# Side-chain swaps in a nanobody directed at a Kangiella class II cytochrome c

A largely helical surface that mixes methionine, leucine and phenylalanine with charged side chains poses a double problem: a binder must cover the nonpolar groups without stranding nearby charges away from water. The target here, a class II cytochrome c from Kangiella (possibly one domain of the protein), presented such a surface.

Target sequence: MNKRNLATTIKTLLLSVTIGLSSIPLQLNAAETQVDEKSDAEPMALRLIMQDLELNMQRIASAIIREDLAAVAELAPLVADHEQPPMTEKMRILSFMGTEAGTFKSLDGVTHDTAMMLKEVAEKNDGDAVIKTYADLLQSCVACHQKFKQPFVNHFYR

Starting nanobody sequence: QVQLVESGGGLVQPGGSLRLSCAASGFTFSDYIVSWVRQAPGEGFEWVSSIEGDDSTLDGDSAKGRFTTSRDDAKNTLYLQMSNLQPEDTGVYYCATIPIETNRFHDFSWGQGTQVTVSS

This is the structural model for those sequences.
Amino acid sequence: MNKRNLATTIKTLLLSVTIGLSSIPLQLNAAETQVDEKSDAEPMALRLIMQDLELNMQRIASAIIREDLAAVAELAPLVADHEQPPMTEKMRILSFMGTEAGTFKSLDGVTHDTAMMLKEVAEKNDGDAVIKTYADLLQSCVACHQKFKQPFVNHFYR
Amino acid sequence: QVQLVESGGGLVQPGGSLRLSCAASGFTFSDYIVSWVRQAPGEGFEWVSSIEGDDSTLDGDSAKGRFTTSRDDAKNTLYLQMSNLQPEDTGVYYCATIPIETNRFHDFSWGQGTQVTVSS
Repeated sequence: MNKRNLATTIKTLLLSVTIGLSSIPLQLNAAETQVDEKSDAEPMALRLIMQDLELNMQRIASAIIREDLAAVAELAPLVADHEQPPMTEKMRILSFMGTEAGTFKSLDGVTHDTAMMLKEVAEKNDGDAVIKTYADLLQSCVACHQKFKQPFVNHFYR
Repeated sequence: QVQLVESGGGLVQPGGSLRLSCAASGFTFSDYIVSWVRQAPGEGFEWVSSIEGDDSTLDGDSAKGRFTTSRDDAKNTLYLQMSNLQPEDTGVYYCATIPIETNRFHDFSWGQGTQVTVSS
């Protein structure tokens, strides 16, 4: 009759530390290797630039929710004056756009000008104008993506 | 006002040569990244070559070995020397510019183009 063997001996946690040290970096590298194998072309700098723009749009939205208009004014220029791809990549993109290059230029200009307006209205402490201008900025991003994103991905990544 | 005018196109036989010019006004070429692009009938634009701010040239695949890009900053003029022309080189040739300082997509400009026709 062995009903009293409470084997609750907590021997303890030394094993969990070793697992955490080795696994995370390798898993991330393996995932990126899979992506690189599907595309023999070098990744375009524009992809990283668009990821950075998405992050900064998220930061602006968070600042608006906090009513931190000073932070909005600091963040908006990061959208307006984001990094640009190298000249050779820029010319490859414009050449691919062909007859639509003028439309692409115009949509890029709308995004830039709207982000500069967002900075301006945030500096004036006009919270209602900030919300409206942010909505316009978001719409400008989507307008460009609705026109060009799928053709771009199809051409440069497949 | 920025203006770009391409010239020097025309009809040439296969194996022939042409020199294209792009004259700029309203700005100084040394402040710009300057490029040649072309458009074949019914197709998109193809990048031919570029000159960067350090006068180094970068050639597209179609230009290697046959075309030479140069500029004369004193005359504000870009040149494309084309040799051994083939029917596949037929198209409208444009020069394009982007300011070095801003290097933004929405700041680019290009001219009206010059027609190159290669046929016998």

All structures and binding outcomes described here were computed rather than measured. Each variant was built on, and compared with, the incumbent, the best design up to that point. Numbering is sequential along each chain, not by an antibody scheme, and residues belong to the nanobody unless identified as the target's.

## 1. Ser35Pro/Asn103Gly/Arg104Val

In the starting design, Ser35 of CDR1 lay against target Met91. In CDR3, Asn103 made a backbone hydrogen bond to target Lys90, while Arg104 formed a salt bridge with target Asp81 and a hydrogen bond to target His112. Predicted binding was weaker after the swaps. The nanobody could not be placed reliably; lost polar contacts or a proline-distorted strand may have been responsible.

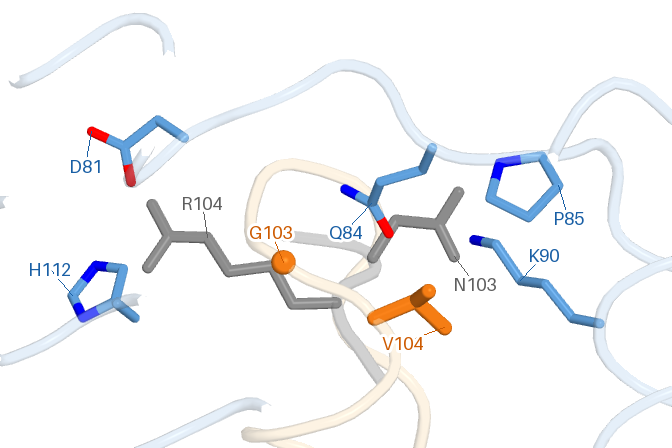
Arg104Val and Asn103Gly, with old side chains in gray and new in orange, near target Asp81, Lys90 and His112 in blue. Dashes in these pictures mark polar contacts in a single prediction; the description keeps to bonds found in a majority of the models.

## 2. Ser50Tyr/Arg104Asp

Ser50 of CDR2 grazed target Met87 and Met91, and Arg104 paired with target Asp81. This variant had weaker predicted binding and no dependable bound structure. Charge reversal near an acidic target residue plausibly caused repulsion, although the bulky tyrosine could also have interfered.

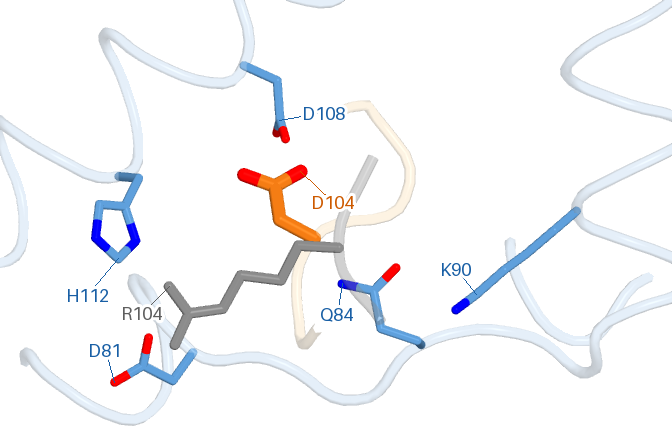
Arg104Asp with target Asp81, Asp108 and His112.

## 3. Ser35Phe/Ile98Val/Phe105Val/Phe108His

Ser35 touched target Met91, and Ile98 of CDR3 met target Lys90. Further along that loop, Phe105 sat among target Pro85, Lys90, Ile93, Leu94 and Phe104, and Phe108 covered target Leu94, Ala101 and Lys105. The swaps weakened predicted binding. No trustworthy complex emerged, but the loop had probably surrendered useful nonpolar surface.

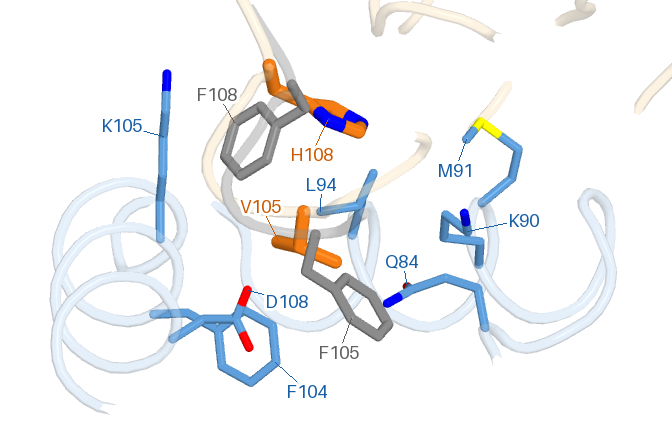
Phe105Val and Phe108His with target Lys90, Leu94, Phe104 and Lys105.

## 4. Ser35Val/Leu58Tyr/Arg104Trp/Phe105Gln

Ser35 and the CDR2 residue Leu58 rested on target Met91 and Thr88, respectively. Arg104 held its salt bridge, and Phe105 occupied the patch around target Ile93. Binding was predicted to be weaker, leaving the starting design as incumbent. The bound geometry was uncertain, though exchanging a charged group for an aromatic one, and an aromatic for a polar one, likely mismatched both CDR3 sites.

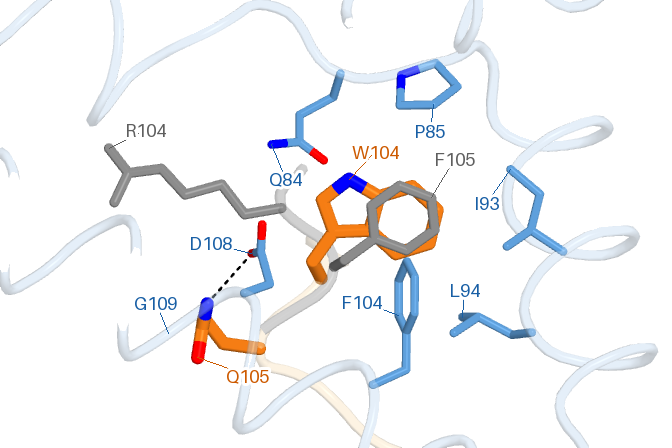
Arg104Trp and Phe105Gln with target Gln84, Ile93, Leu94 and Phe104.

## 5. Leu58Tyr/Phe105Trp/Phe108Tyr

Leu58 contacted target Thr88, while Phe105 and Phe108 both leaned on target Leu94 and its surroundings. Predicted binding was stronger, and all three swaps were carried forward.

Trp105 kept the old ring's contacts, reached target Asp108 and hydrogen-bonded to target Gln84. Tyr58 extended to target Met87, and Tyr108 lay on target Leu94 and Ser95. The nanobody also shifted, gaining framework contacts with target Arg92 and Ser95 but losing the Arg104 salt bridge and the Asn103 backbone bond. Larger aromatics with polar groups may have suited this mixed surface, although no swap was tested alone.

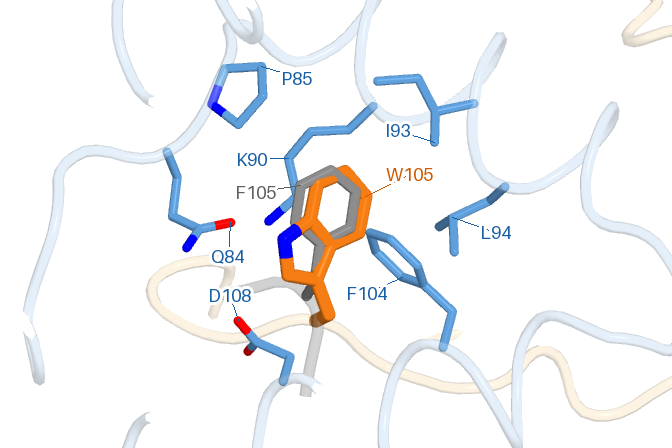
Phe105Trp with target Gln84, Ile93, Leu94, Phe104 and Asp108.

## 6. Ile100Glu/Thr102Ser/Asn103Lys/His106Asp

Within CDR3, Ile100 had no persistent partner, and Thr102 made a backbone hydrogen bond to target Lys90. Asn103 brushed target Gln84, and His106 skimmed target Leu94 and Lys105. The result was much weaker predicted binding.

Lys103 and Asp106 made backbone hydrogen bonds to target Gln84 and Lys105, respectively, and Glu100 remained unengaged. The bond at position 102 disappeared, as did CDR2 packing against target Met87 and Met91. Those losses may have outweighed the gains, but did not clearly explain so large a decline.

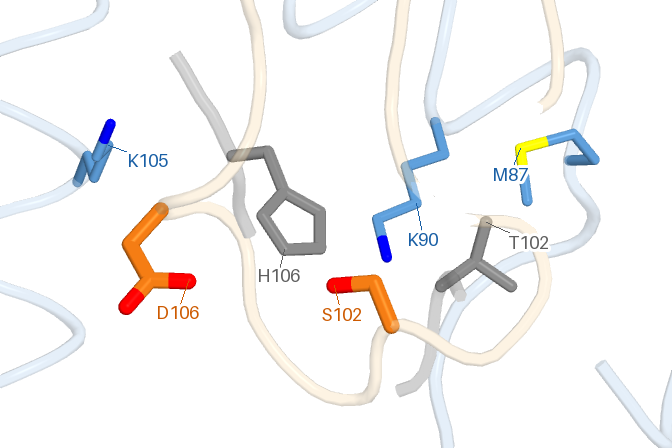
Thr102Ser and His106Asp with target Met87, Lys90 and Lys105.

## 7. Ile33Thr/Ile98Leu/His106Asp/Asp107Gly

Ile33 of CDR1 touched target Met87, and Ile98 touched target Leu94. His106 was only marginally engaged, whereas Asp107 lay against target Ala101 and hydrogen-bonded to the backbone of target Gly102. With stronger predicted binding, this variant became the incumbent.

Leu98 spanned target Met87, Lys90, Met91 and Leu94, and Thr33 reached both of those methionines. Asp106 formed a salt bridge with target Lys105, while Gly107 made no lasting contact. Elsewhere, Glu52 gained hydrogen bonds to target Thr88, although Trp47, Ser50 and Tyr58 lost methionine packing. Broader coverage by Leu98 and the new charge pair probably helped. His106Asp had also appeared in variant 6, so it did not ensure improvement by itself.

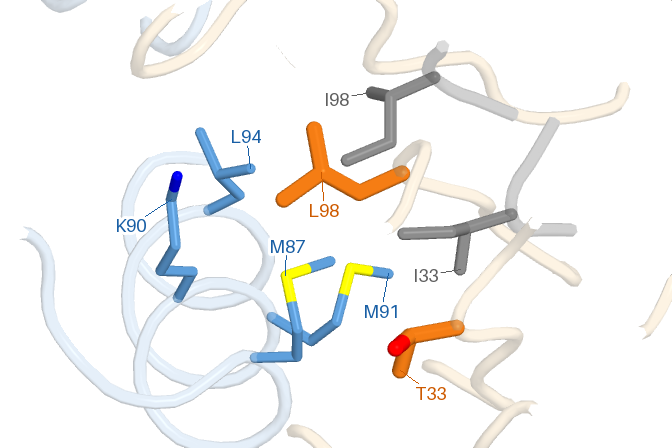
Ile98Leu and Ile33Thr with target Met87, Lys90, Met91 and Leu94.

## 8. Ser35His/Ile100Arg/Trp105Phe

Ser35 abutted target Met91, Ile100 grazed target Met87, and Trp105 lay broadly across the patch containing target Ile93, Leu94 and Phe104. Predicted binding became far weaker, with no reliable placement. Phenylalanine had been compatible with the starting complex, so crowding by histidine or the added arginine charge may have compounded any cost of the smaller ring.

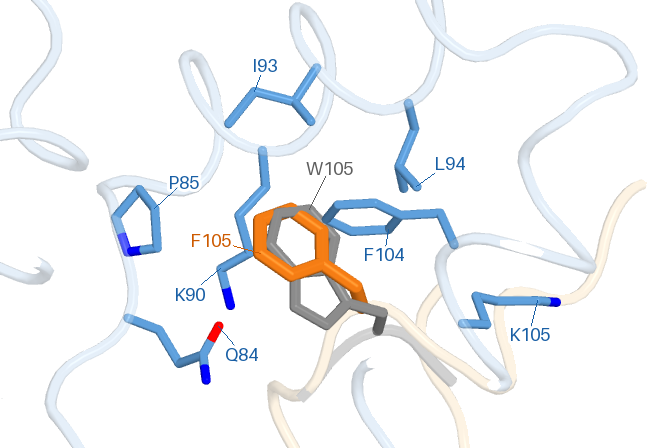
Trp105Phe with target Pro85, Ile93, Leu94 and Phe104.

## 9. Ala96Ser/Thr102Ser

These CDR3 residues made only glancing contacts, Ala96 with target Met91 and Thr102 with target Lys90. Predicted binding was essentially unchanged, and the incumbent was retained. Both serines kept the same light contacts, suggesting that small side chains were tolerated at these margins.

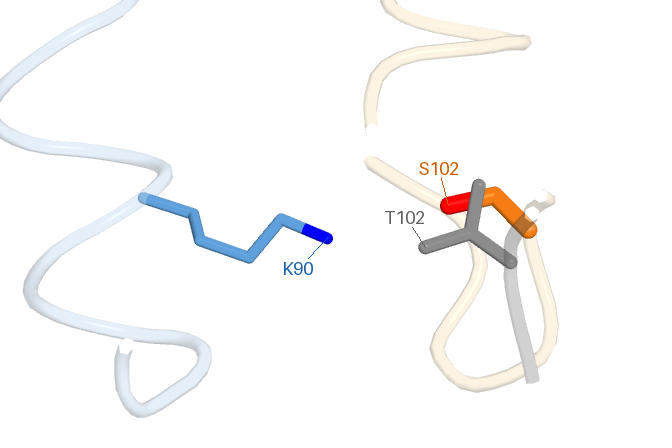
Thr102Ser with target Lys90.

## 10. Ser35Arg/Ala96Leu/Thr97Ile/Leu98Asn

All four residues bordered target Met91, Ser35 and Leu98 closely, Ala96 and Thr97 lightly. Replacing them made predicted binding much weaker. The new contacts could not be established. Three larger side chains may have crowded the region, while asparagine offered a poor substitute for leucine's nonpolar surface.

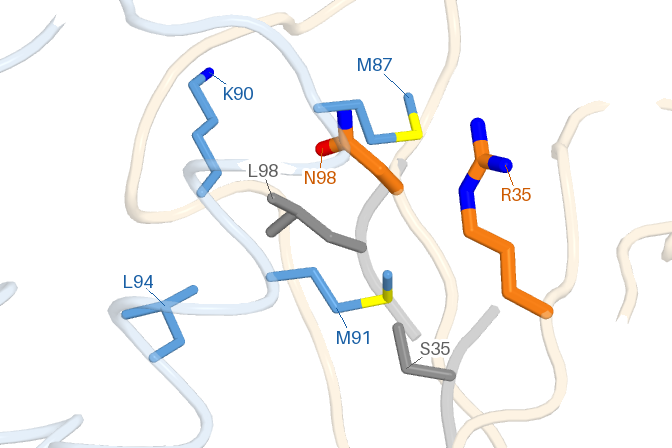
Leu98Asn and Ser35Arg with target Met87, Lys90, Met91 and Leu94.

## 11. Ser50Phe/Leu98Tyr/Asp106Tyr

Ser50 skimmed target Thr88 and Met91, Leu98 covered the target helix from Met87 to Leu94, and Asp106 paired with target Lys105. Binding was predicted to be far weaker.

Phe50 gained packing against target Met87, Thr88 and Met91, but Tyr98 no longer reached target Lys90, and Tyr106 could not form the salt bridge. Thr33 and Ser35 also lost their hold on target Met91. The added rings apparently displaced a better-fitting arrangement.

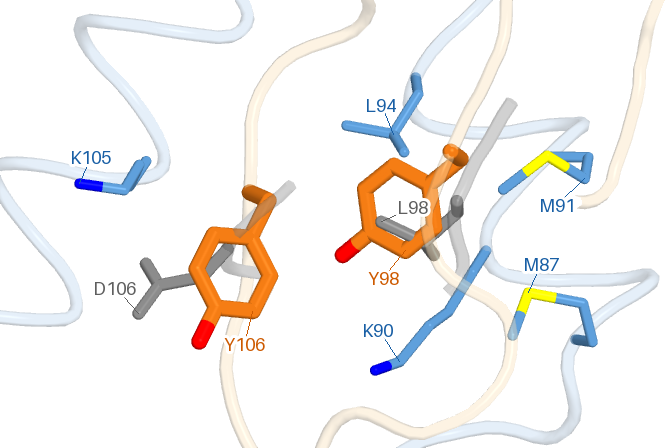
Leu98Tyr and Asp106Tyr with target Lys90, Met91, Leu94 and Lys105.

## 12. Ser50Arg/Arg104Lys

Ser50 lay at the edge of target Thr88 and Met91. Arg104 by now formed a salt bridge with target Asp108, rested against target Gln84 and His112, and made a backbone hydrogen bond to target Lys90. The pair of swaps gave much weaker predicted binding and no credible complex. Lysine preserved the charge but lacked arginine's flat guanidinium group, which may have mattered, as may the bulky charge introduced at position 50.

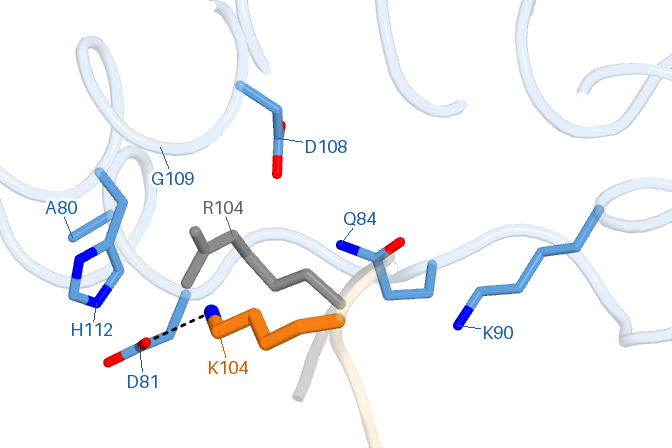
Arg104Lys with target Asp81, Gln84, Asp108 and His112.

## 13. Thr97Ala/Arg104Lys

Thr97 only brushed target Met91, while Arg104 engaged target Gln84, Asp108 and His112. Predicted binding was again far weaker, and the bound orientation was unresolved. Two similar outcomes implicated the shared lysine swap and suggested that charge alone was insufficient, although a structural role for Thr97 could not be excluded.

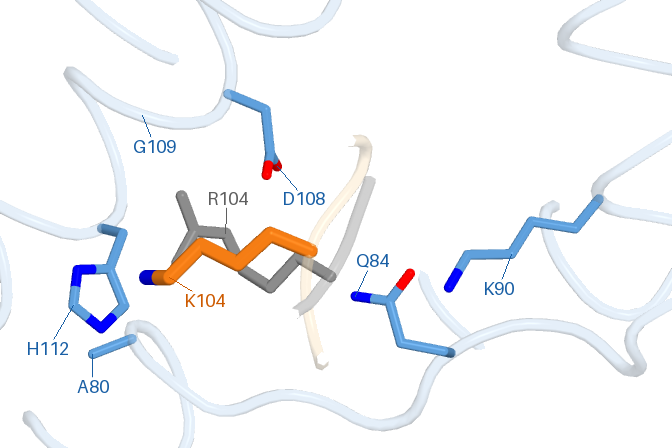
Arg104Lys with target Gln84, Lys90, Asp108 and His112.

## 14. Ala96Leu/Ile100Trp/Trp105Met

Ala96 and Ile100 lightly touched target Met91 and Met87, respectively, and Trp105 covered the patch around target Ile93 and Phe104. Much weaker predicted binding followed, without a dependable structure. Flexible methionine probably could not replace the broad indole ring, and the two enlarged side chains may have disturbed CDR3.

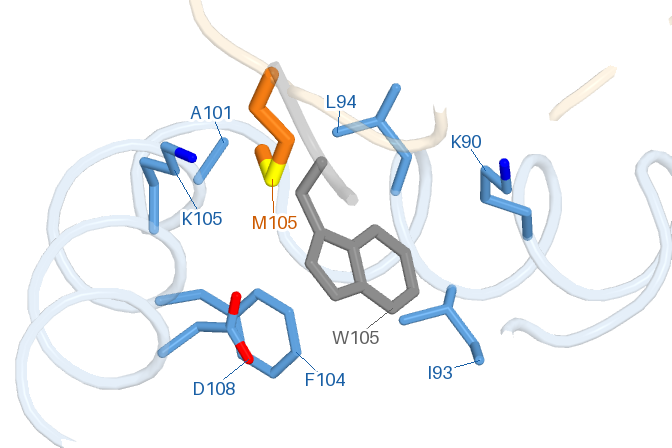
Trp105Met with target Ile93, Leu94, Phe104 and Lys105.

## 15. Arg104Asn/Asp106Lys

Arg104 and Asp106 formed salt bridges with target Asp108 and Lys105, respectively. Relative to the incumbent, predicted binding was far weaker. No reliable contacts could be read, but the likely cause was electrostatic: both complementary charges were removed, and a lysine was introduced near target Lys105.

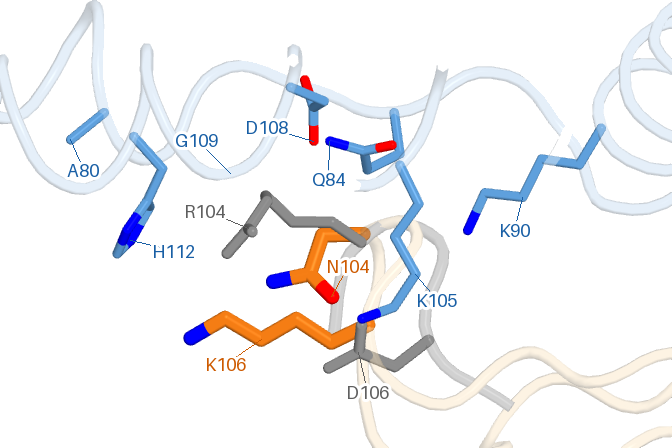
Arg104Asn and Asp106Lys with target Lys105, Asp108 and His112.

## 16. Val34Leu/Thr102Ala

Val34 of CDR1 made no sustained contact with the target, and Thr102 just reached target Lys90. Predicted binding was stronger, and both swaps were kept. Leu34 likewise had no steady partner, and Ala102 remained marginal, so the contacts did not explain the gain. An effect on internal packing or loop shape was possible.

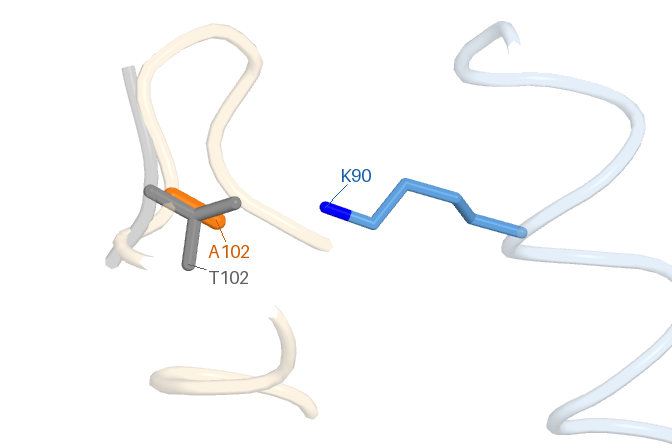
Thr102Ala with target Lys90.

## The final design and what the predictions favored

Variant 16 was the best design overall, with far stronger predicted binding than the start, although confidence in its modelled interface was only moderate. It carried Ile33Thr/Val34Leu/Leu58Tyr/Ile98Leu/Thr102Ala/Phe105Trp/His106Asp/Asp107Gly/Phe108Tyr.

Final nanobody sequence: QVQLVESGGGLVQPGGSLRLSCAASGFTFSDYTLSWVRQAPGEGFEWVSSIEGDDSTYDGDSAKGRFTTSRDDAKNTLYLQMSNLQPEDTGVYYCATLPIEANRWDGYSWGQGTQVTVSS

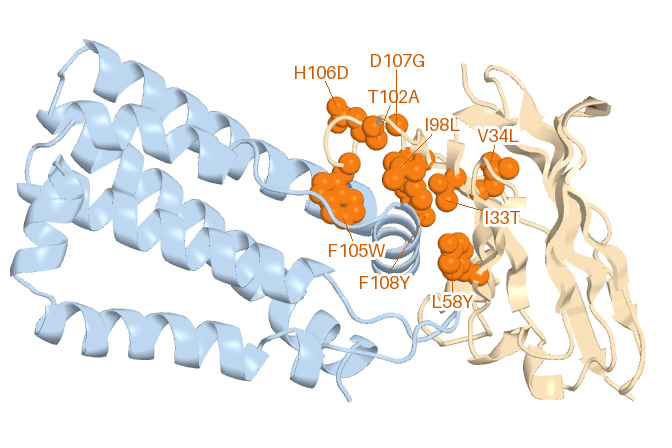
The whole final complex, with the target in pale blue, the nanobody in pale orange and side chains differing from the start as orange spheres.

The predictions favored closely fitted nonpolar coverage of the target helix bearing Met87, Met91 and Leu94, supplied by Leu98 with Thr33 and Tyr108. They also favored a large aromatic, Trp105, against target Ile93, Leu94 and Phe104. Complementary charges flanked that ring, with Arg104 facing target Asp108 and Asp106 facing target Lys105. Glu52 and Tyr58 provided hydrogen bonds and packing at target Thr88, while the nonpolar framework residues Val37, Phe45, Trp47 and Trp110 together covered target Arg92, Ser95, Gly98 and Thr99.

Because swaps always came in groups, individual preferences remained inferences. With that limit, the predictions favored keeping positions 35, 50 and 96 small beside target Met91. They disfavored asparagine or tyrosine at 98, a smaller side chain at 105, loss of the acid at 106, and every tested replacement of Arg104, even lysine.